The target is low molecular weight phosphotyrosine protein phosphatase: MAEQVTKSVLFVCLGNICRSPIAEAVFRKLVTDQNVSDNWVIDSSAVSDWNVGRSPDPRAVSCLRHHGINTAHKARQITKEDFATFDYILCMDESNLRDLNRKGNQVKNCRAKIELLGSYDPQKQLIIEDPYYGNDSDFEAVYQQCVRCCRAFLEKVR

The starting design is a 92-residue helical minibinder: GKSPKEIMEKMYFLRIFEGMKTYFRYLINRFSAAKKAGDRKTLREVLRNLRDLKKFAKENLAKIKDKNVAAKYELMISELQEYMDQIKEILQ

Modelled complex:
Amino acid sequence: MAEQVTKSVLFVCLGNICRSPIAEAVFRKLVTDQNVSDNWVIDSSAVSDWNVGRSPDPRAVSCLRHHGINTAHKARQITKEDFATFDYILCMDESNLRDLNRKGNQVKNCRAKIELLGSYDPQKQLIIEDPYYGNDSDFEAVYQQCVRCCRAFLEKVR
Amino acid sequence: GKSPKEIMEKMYFLRIFEGMKTYFRYLINRFSAAKKAGDRKTLREVLRNLRDLKKFAKENLAKIKDKNVAAKYELMISELQEYMDQIKEILQ
Repeated sequence: MAEQVTKSVLFVCLGNICRSPIAEAVFRKLVTDQNVSDNWVIDSSAVSDWNVGRSPDPRAVSCLRHHGINTAHKARQITKEDFATFDYILCMDESNLRDLNRKGNQVKNCRAKIELLGSYDPQKQLIIEDPYYGNDSDFEAVYQQCVRCCRAFLEKVR
Repeated sequence: GKSPKEIMEKMYFLRIFEGMKTYFRYLINRFSAAKKAGDRKTLREVLRNLRDLKKFAKENLAKIKDKNVAAKYELMISELQEYMDQIKEILQ
């Protein structure tokens, strides 16, 4: 059996309690279901330090659980090392992208491709909106966007 | 559906809410930086600004009829209070 090159993806949003934990959990389930999880390092983090140490928002957890997905993630802030070690950094909105590009430019060995996760959406919904001040339907919309984007991303990079 | 007047009123308060969200995020970022730097002058300024934003949010909430829009304001008011309490604890 040929040795597969391990790939790595870091999902990023502002706070790492709503959007990026959903994306992380969805992608982890996807690669597990396709029996390629050994080929991937998967994590999520925040631009801000606002929620470091917190579990995902209960509404995000409930949304994932309704789809048969569990998470044990704890929020963390993105580090300089992340830019040097991850192949892909996939974020949720233009504000994330602007902040991540600025942070990445400050790292000499930045090797990560920094992109909007929504750029992979076959339905062309580029922005994954922050659901924090929304309701359960906003969390479901984030979930459905993440499913579409993660499937397209995996297909493109596998 | 809703009448044109009801839709316009809902959109008015949602537009105000978006502005408050932007300003609140700015204040949270200022709080985080000031906390790390031990900058008590900035912490006092942020606390005052959070208090003013909370008052503005409550004044607008009192006029909102749409329950989903009101719920957004109520959540933000609760979050504003939590940040205010954290700053007060630091400043004692």

The site consists mostly of target loops, which carry Leu14, Asp49, Trp50, Asn51, Arg54, Gln77, Asp130, Tyr132, Tyr133 and Gly134, while a helix contributes Arg59. All structures and binding changes described here are computed predictions, not measurements. Each variant is made from the best design so far, called the reference, and ranked against it.

## Trial 1: I28L

I28L alters helix 1 of the binder. The starting design cannot be placed reliably on the target, so the contacts of Ile28 are unknown. Modeling suggests that the binder gains affinity with this swap, and the variant becomes the reference. Leu28 rests against the target's Trp50, and moving the side chain's branch away from the backbone probably suits both the helix and the indole ring.

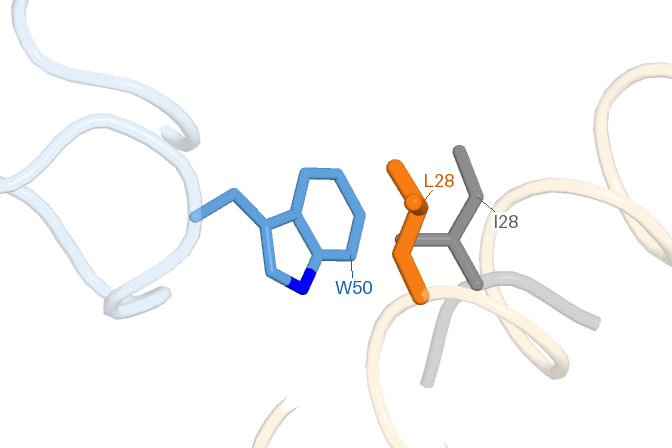
I28L beside Trp50, with the old side chain in gray, the new one in orange and the target in blue. Each close-up shows one of several predicted models, with close polar atoms joined by dashes; some don't hold up in repeat predictions, and the text doesn't count them.

## Trial 2: E79K

Here E79K is examined, reversing the charge of a helix 3 glutamate that touches and hydrogen-bonds to the target's Tyr132. Predicted binding is essentially unaffected, and the reference stands. Lys79 still touches Tyr132 and forms a salt bridge with target Asp57, but lies near the positive Arg54 and Arg59. Elsewhere, binder Glu82 and Tyr83 gain polar contacts, while binder Arg25 and Lys72 lose some. These gains and losses may cancel.

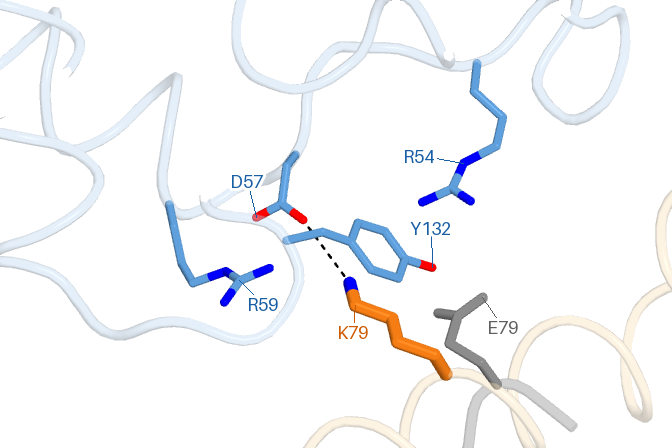
E79K with the target's Arg54, Asp57, Arg59 and Tyr132.

## Trial 3: F17V

F17V removes a helix 1 ring that lies against the target's Tyr133. The swap seems to hurt modeled binding badly and is dropped. The variant has no dependable placement, plausibly because valine is too short to cover the tyrosine.

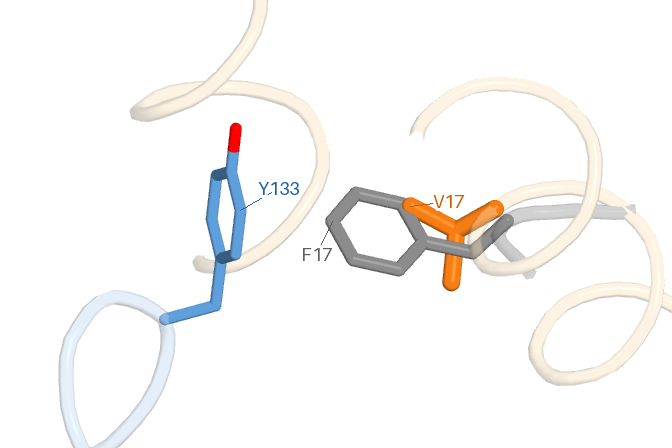
F17V laid onto the reference pose, with the target's Tyr133.

## Trial 4: K72R

K72R replaces a helix 3 lysine that contacts the target's Tyr133 and hydrogen-bonds to its backbone. The computed interaction is about as strong as before, so Lys72 stays. Arg72 keeps the packing without the hydrogen bond, which suggests that this bond is dispensable.

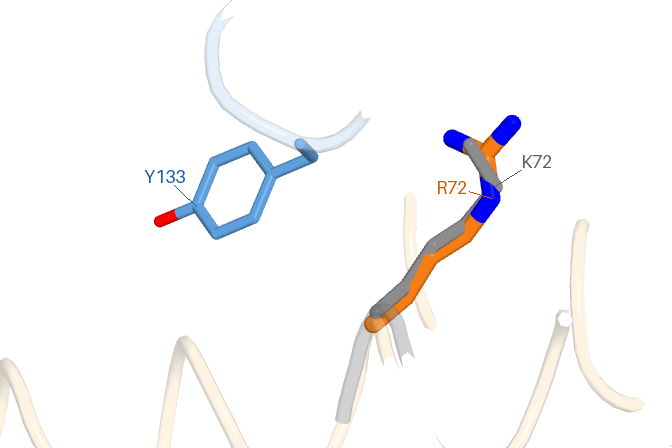
K72R beside the target's Tyr133.

## Trial 5: E79W

E79W puts a large ring in place of the glutamate bonded to the target's Tyr132. We would expect this variant to bind far more weakly than the reference, and it is set aside. No clear binding mode emerges, perhaps because a rigid indole cannot fit where flexible glutamate and lysine can.

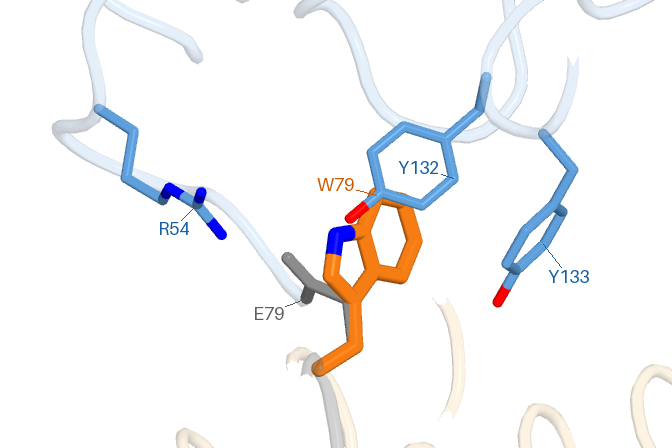
E79W laid onto the reference pose, with the target's Arg54, Tyr132 and Tyr133.

## Trial 6: L75Y

L75Y enlarges a helix 3 leucine nestled against the target's Tyr132 and Tyr133. Modeling suggests a large loss of affinity, so Leu75 is retained. The binder's position becomes uncertain, and the longer, more polar tyrosine may crowd a space that leucine fills well.

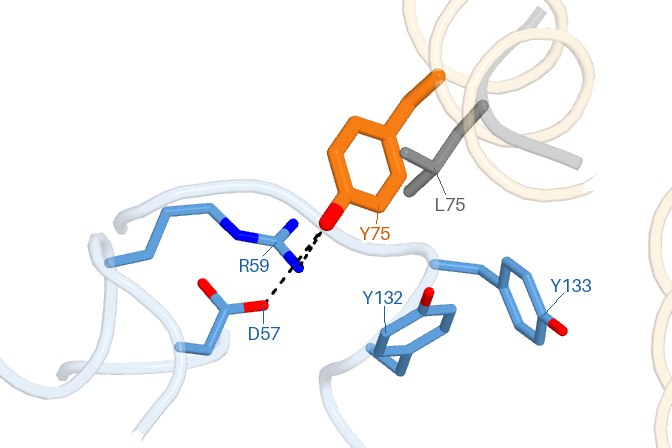
L75Y with the target's Asp57, Arg59, Tyr132 and Tyr133.

## Trial 7: L28A

L28A trims the helix 1 leucine that meets the target's Trp50. Predicted binding is diminished, and Leu28 remains. Like isoleucine, alanine yields no reliable pose, so this position appears to need both the reach and the shape of leucine.

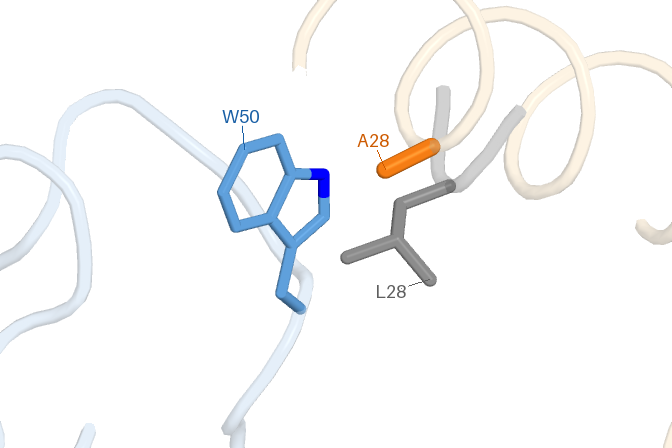
L28A beside the target's Trp50.

## Trial 8: S32A

S32A removes the helix 1 hydroxyl that hydrogen-bonds to the target's Asp49. In the prediction this seems to hurt binding severely, and the swap is not kept. The complex is no longer well defined. Alanine generally favors helices, so the missing bond to the carboxylate is a likelier cause than a weakened helix.

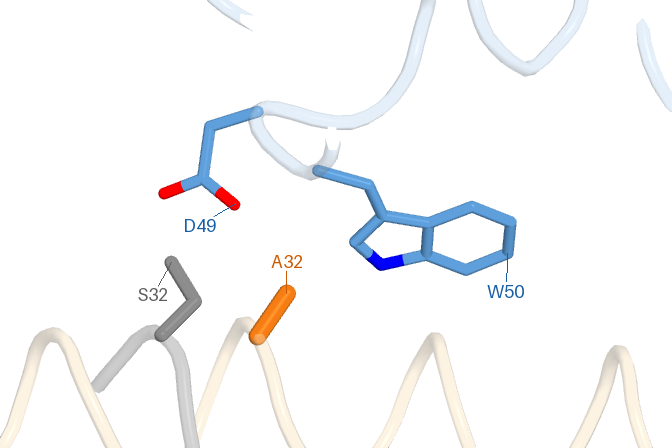
S32A with the target's Asp49 and Trp50.

## Trial 9: K36F

One turn further along helix 1, K36F replaces a lysine that forms a salt bridge with the same target Asp49. The computed interaction is greatly undermined, so the reference keeps Lys36. The variant's contacts cannot be assigned, but phenylalanine offers the carboxylate neither a charge nor a hydrogen bond donor, which probably accounts for the loss.

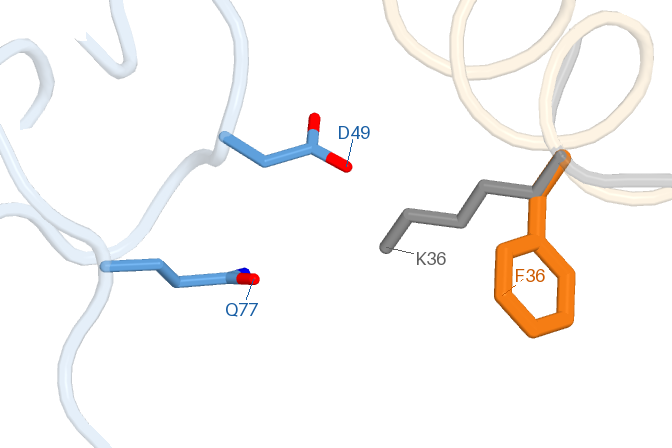
K36F laid onto the reference pose, with the target's Asp49 and Gln77.

## Trial 10: F17M

F17M exchanges the ring that meets the target's Tyr133 for a flexible hydrophobic chain. Binding is expected to be much weaker than that of the reference, and Phe17 stays. Methionine, like valine, leaves the pose unresolved. Hydrophobicity alone thus seems insufficient, and a broad aromatic surface may be what matters.

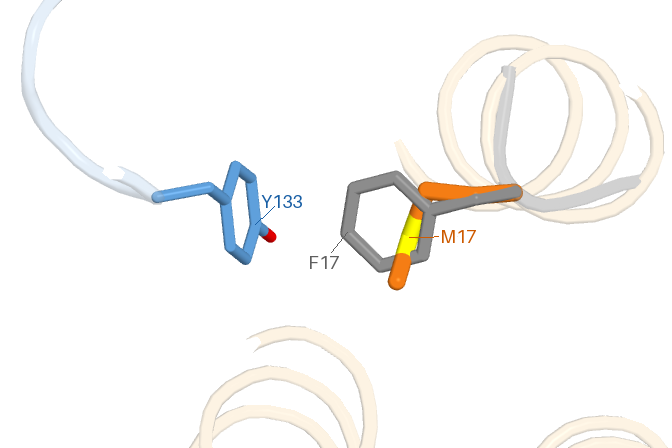
F17M laid onto the reference pose, with the target's Tyr133.

## Trial 11: E79D

E79D takes one methylene from the acid that touches and hydrogen-bonds to the target's Tyr132. Modeling suggests a large gain in affinity, and the swap joins I28L in the reference. Asp79 makes the same kinds of contact with Tyr132, so the contacts alone do not explain the gain. A shorter chain may fit more easily and lose less freedom on binding, consistent with long, flexible lysine matching glutamate and bulky tryptophan faring poorly.

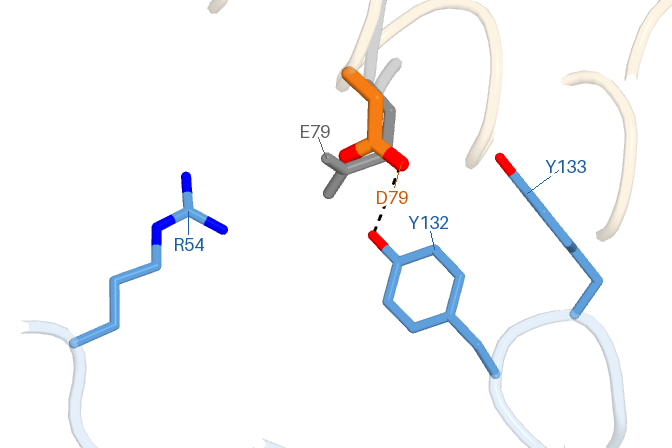
E79D with the target's Arg54, Tyr132 and Tyr133.

## Trial 12: K21M

Here K21M is examined, removing the charge from a helix 1 residue that leans on the target's Tyr133. Predicted binding is reduced, and Lys21 is kept. Met21 still touches Tyr133, leaving the cause unclear, although lysine's positive charge may interact favorably with the ring.

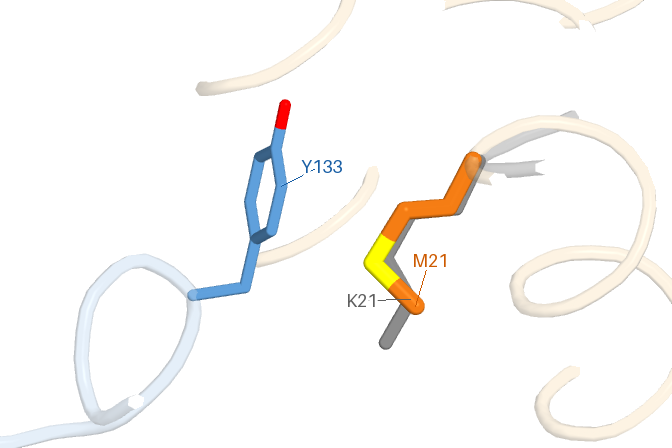
K21M beside the target's Tyr133.

## Trial 13: D52E

D52E lengthens a helix 2 aspartate that has no lasting contact with the target. The swap seems neutral for modeled binding and is not adopted. Glu52 finds no consistent partner either, presumably because it lies outside the interface.

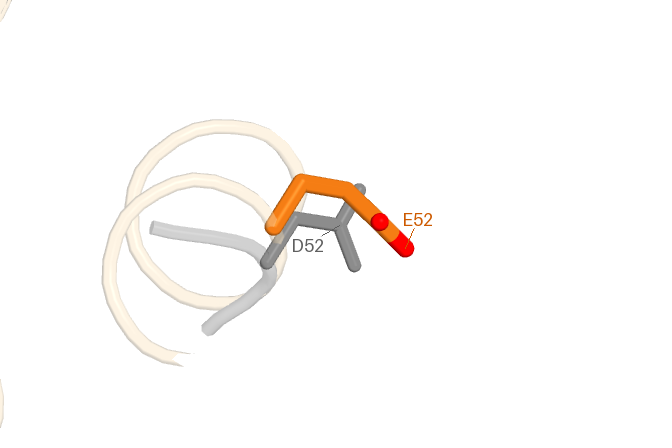
D52E, with no target residue near enough to be drawn.

## Trial 14: R25Y

R25Y replaces a helix 1 arginine that lies against the target's Leu14 and Trp50 and forms a salt bridge with its Asp130. The computed interaction is reinforced, and this variant becomes the reference. Tyr25 gives up the salt bridge but keeps both packing partners, while binder Asp79 gains a hydrogen bond to target Tyr133. A ring may match the nonpolar patch better than arginine does, and the new bond may also contribute.

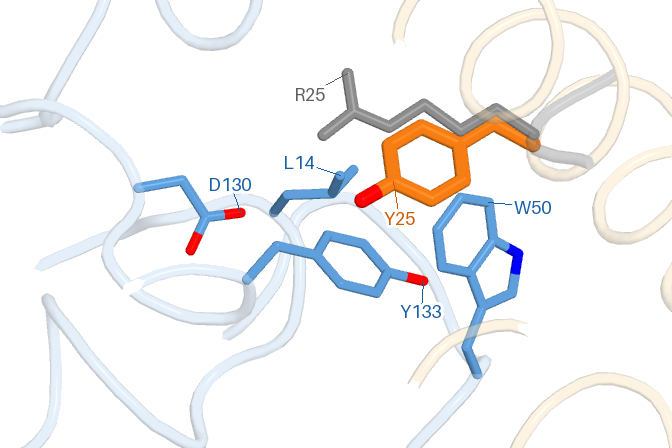
R25Y with the target's Leu14, Trp50, Asp130 and Tyr133.

## Trial 15: Y23I

Y23I changes a helix 1 tyrosine that does not regularly touch the target. We would expect binding on par with the reference, which is left as it is. Ile23 is similarly uninvolved, probably because this side of the helix faces away from the site.

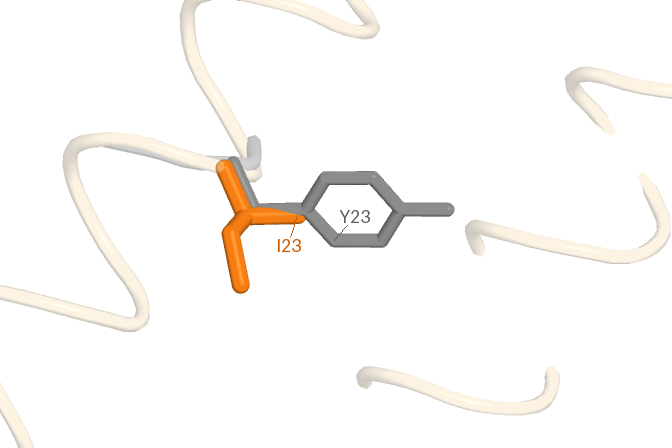
Y23I, with no target residue close enough to appear.

## Trial 16: N29F

N29F replaces a helix 1 asparagine that hydrogen-bonds to the target's Trp50. Modeling suggests that affinity stays about the same, so Asn29 remains. Phe29 loses the bond but lies against target Leu14, Ser48 and Trp50, and this packing may compensate.

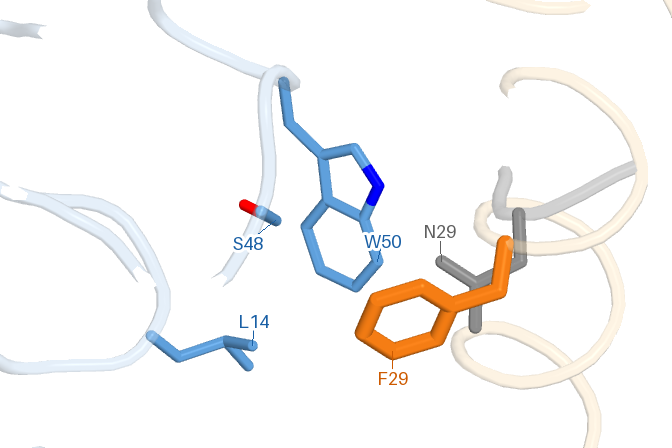
N29F with the target's Leu14, Ser48 and Trp50.

## Trial 17: D52E

D52E is examined again, now in a reference carrying Tyr25, where Asp52 still lacks a stable target partner. Predicted binding is essentially unaffected, and the swap is left out. Glu52 again makes no persistent contact, as expected of a position away from the site.

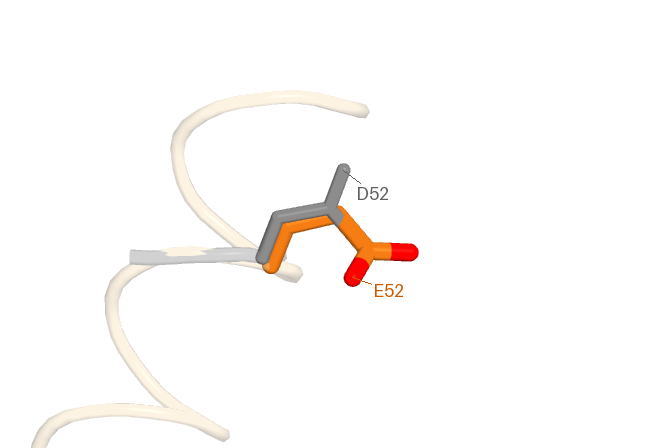
D52E, with no target residue within drawing range.

## The resulting design

The best design is that of trial 14, I28L+R25Y+E79D, which is predicted to bind far better than the start and has a well-defined modeled interface. Its sequence is: GKSPKEIMEKMYFLRIFEGMKTYFYYLLNRFSAAKKAGDRKTLREVLRNLRDLKKFAKENLAKIKDKNVAAKYELMISDLQEYMDQIKEILQ

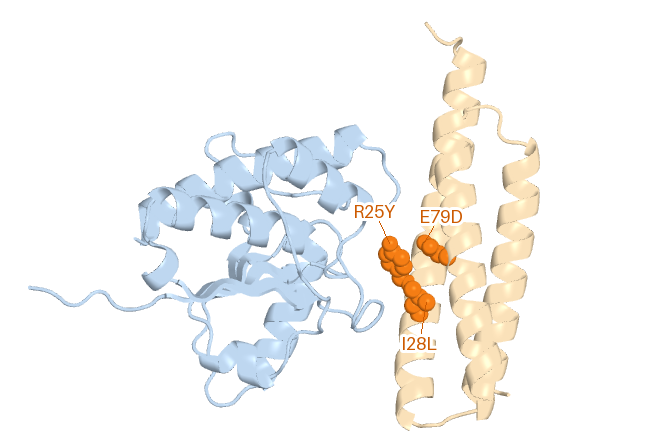
The whole final complex, with the target in pale blue, the binder in pale orange and the side chains that differ from the start as orange spheres.

The predictions favor a binder that engages two neighboring parts of the site through helices 1 and 3. Around the target's Tyr132 and Tyr133, they favor an aromatic ring at binder position 17, lysine at 21, leucine at 75 and the short acid aspartate at 79, with either lysine or arginine at 72. Binder Met76 also touches Tyr133, and binder Glu82 pairs with target Arg54, but neither is varied here.

At the target's Leu14 and Trp50, the preference is for tyrosine over arginine at binder position 25, even at the cost of a salt bridge, and for leucine at 28, while 29 accepts asparagine or phenylalanine. The adjacent target Asp49 calls for polar partners, a hydroxyl at 32 and a positive charge at 36.

The swaps at 23 and 52 make little predicted difference. The changes to avoid, on these predictions, are large rings at 75 or 79, loss of the ring at 17, a small or β-branched residue at 28, and nonpolar replacements at 21, 32 or 36.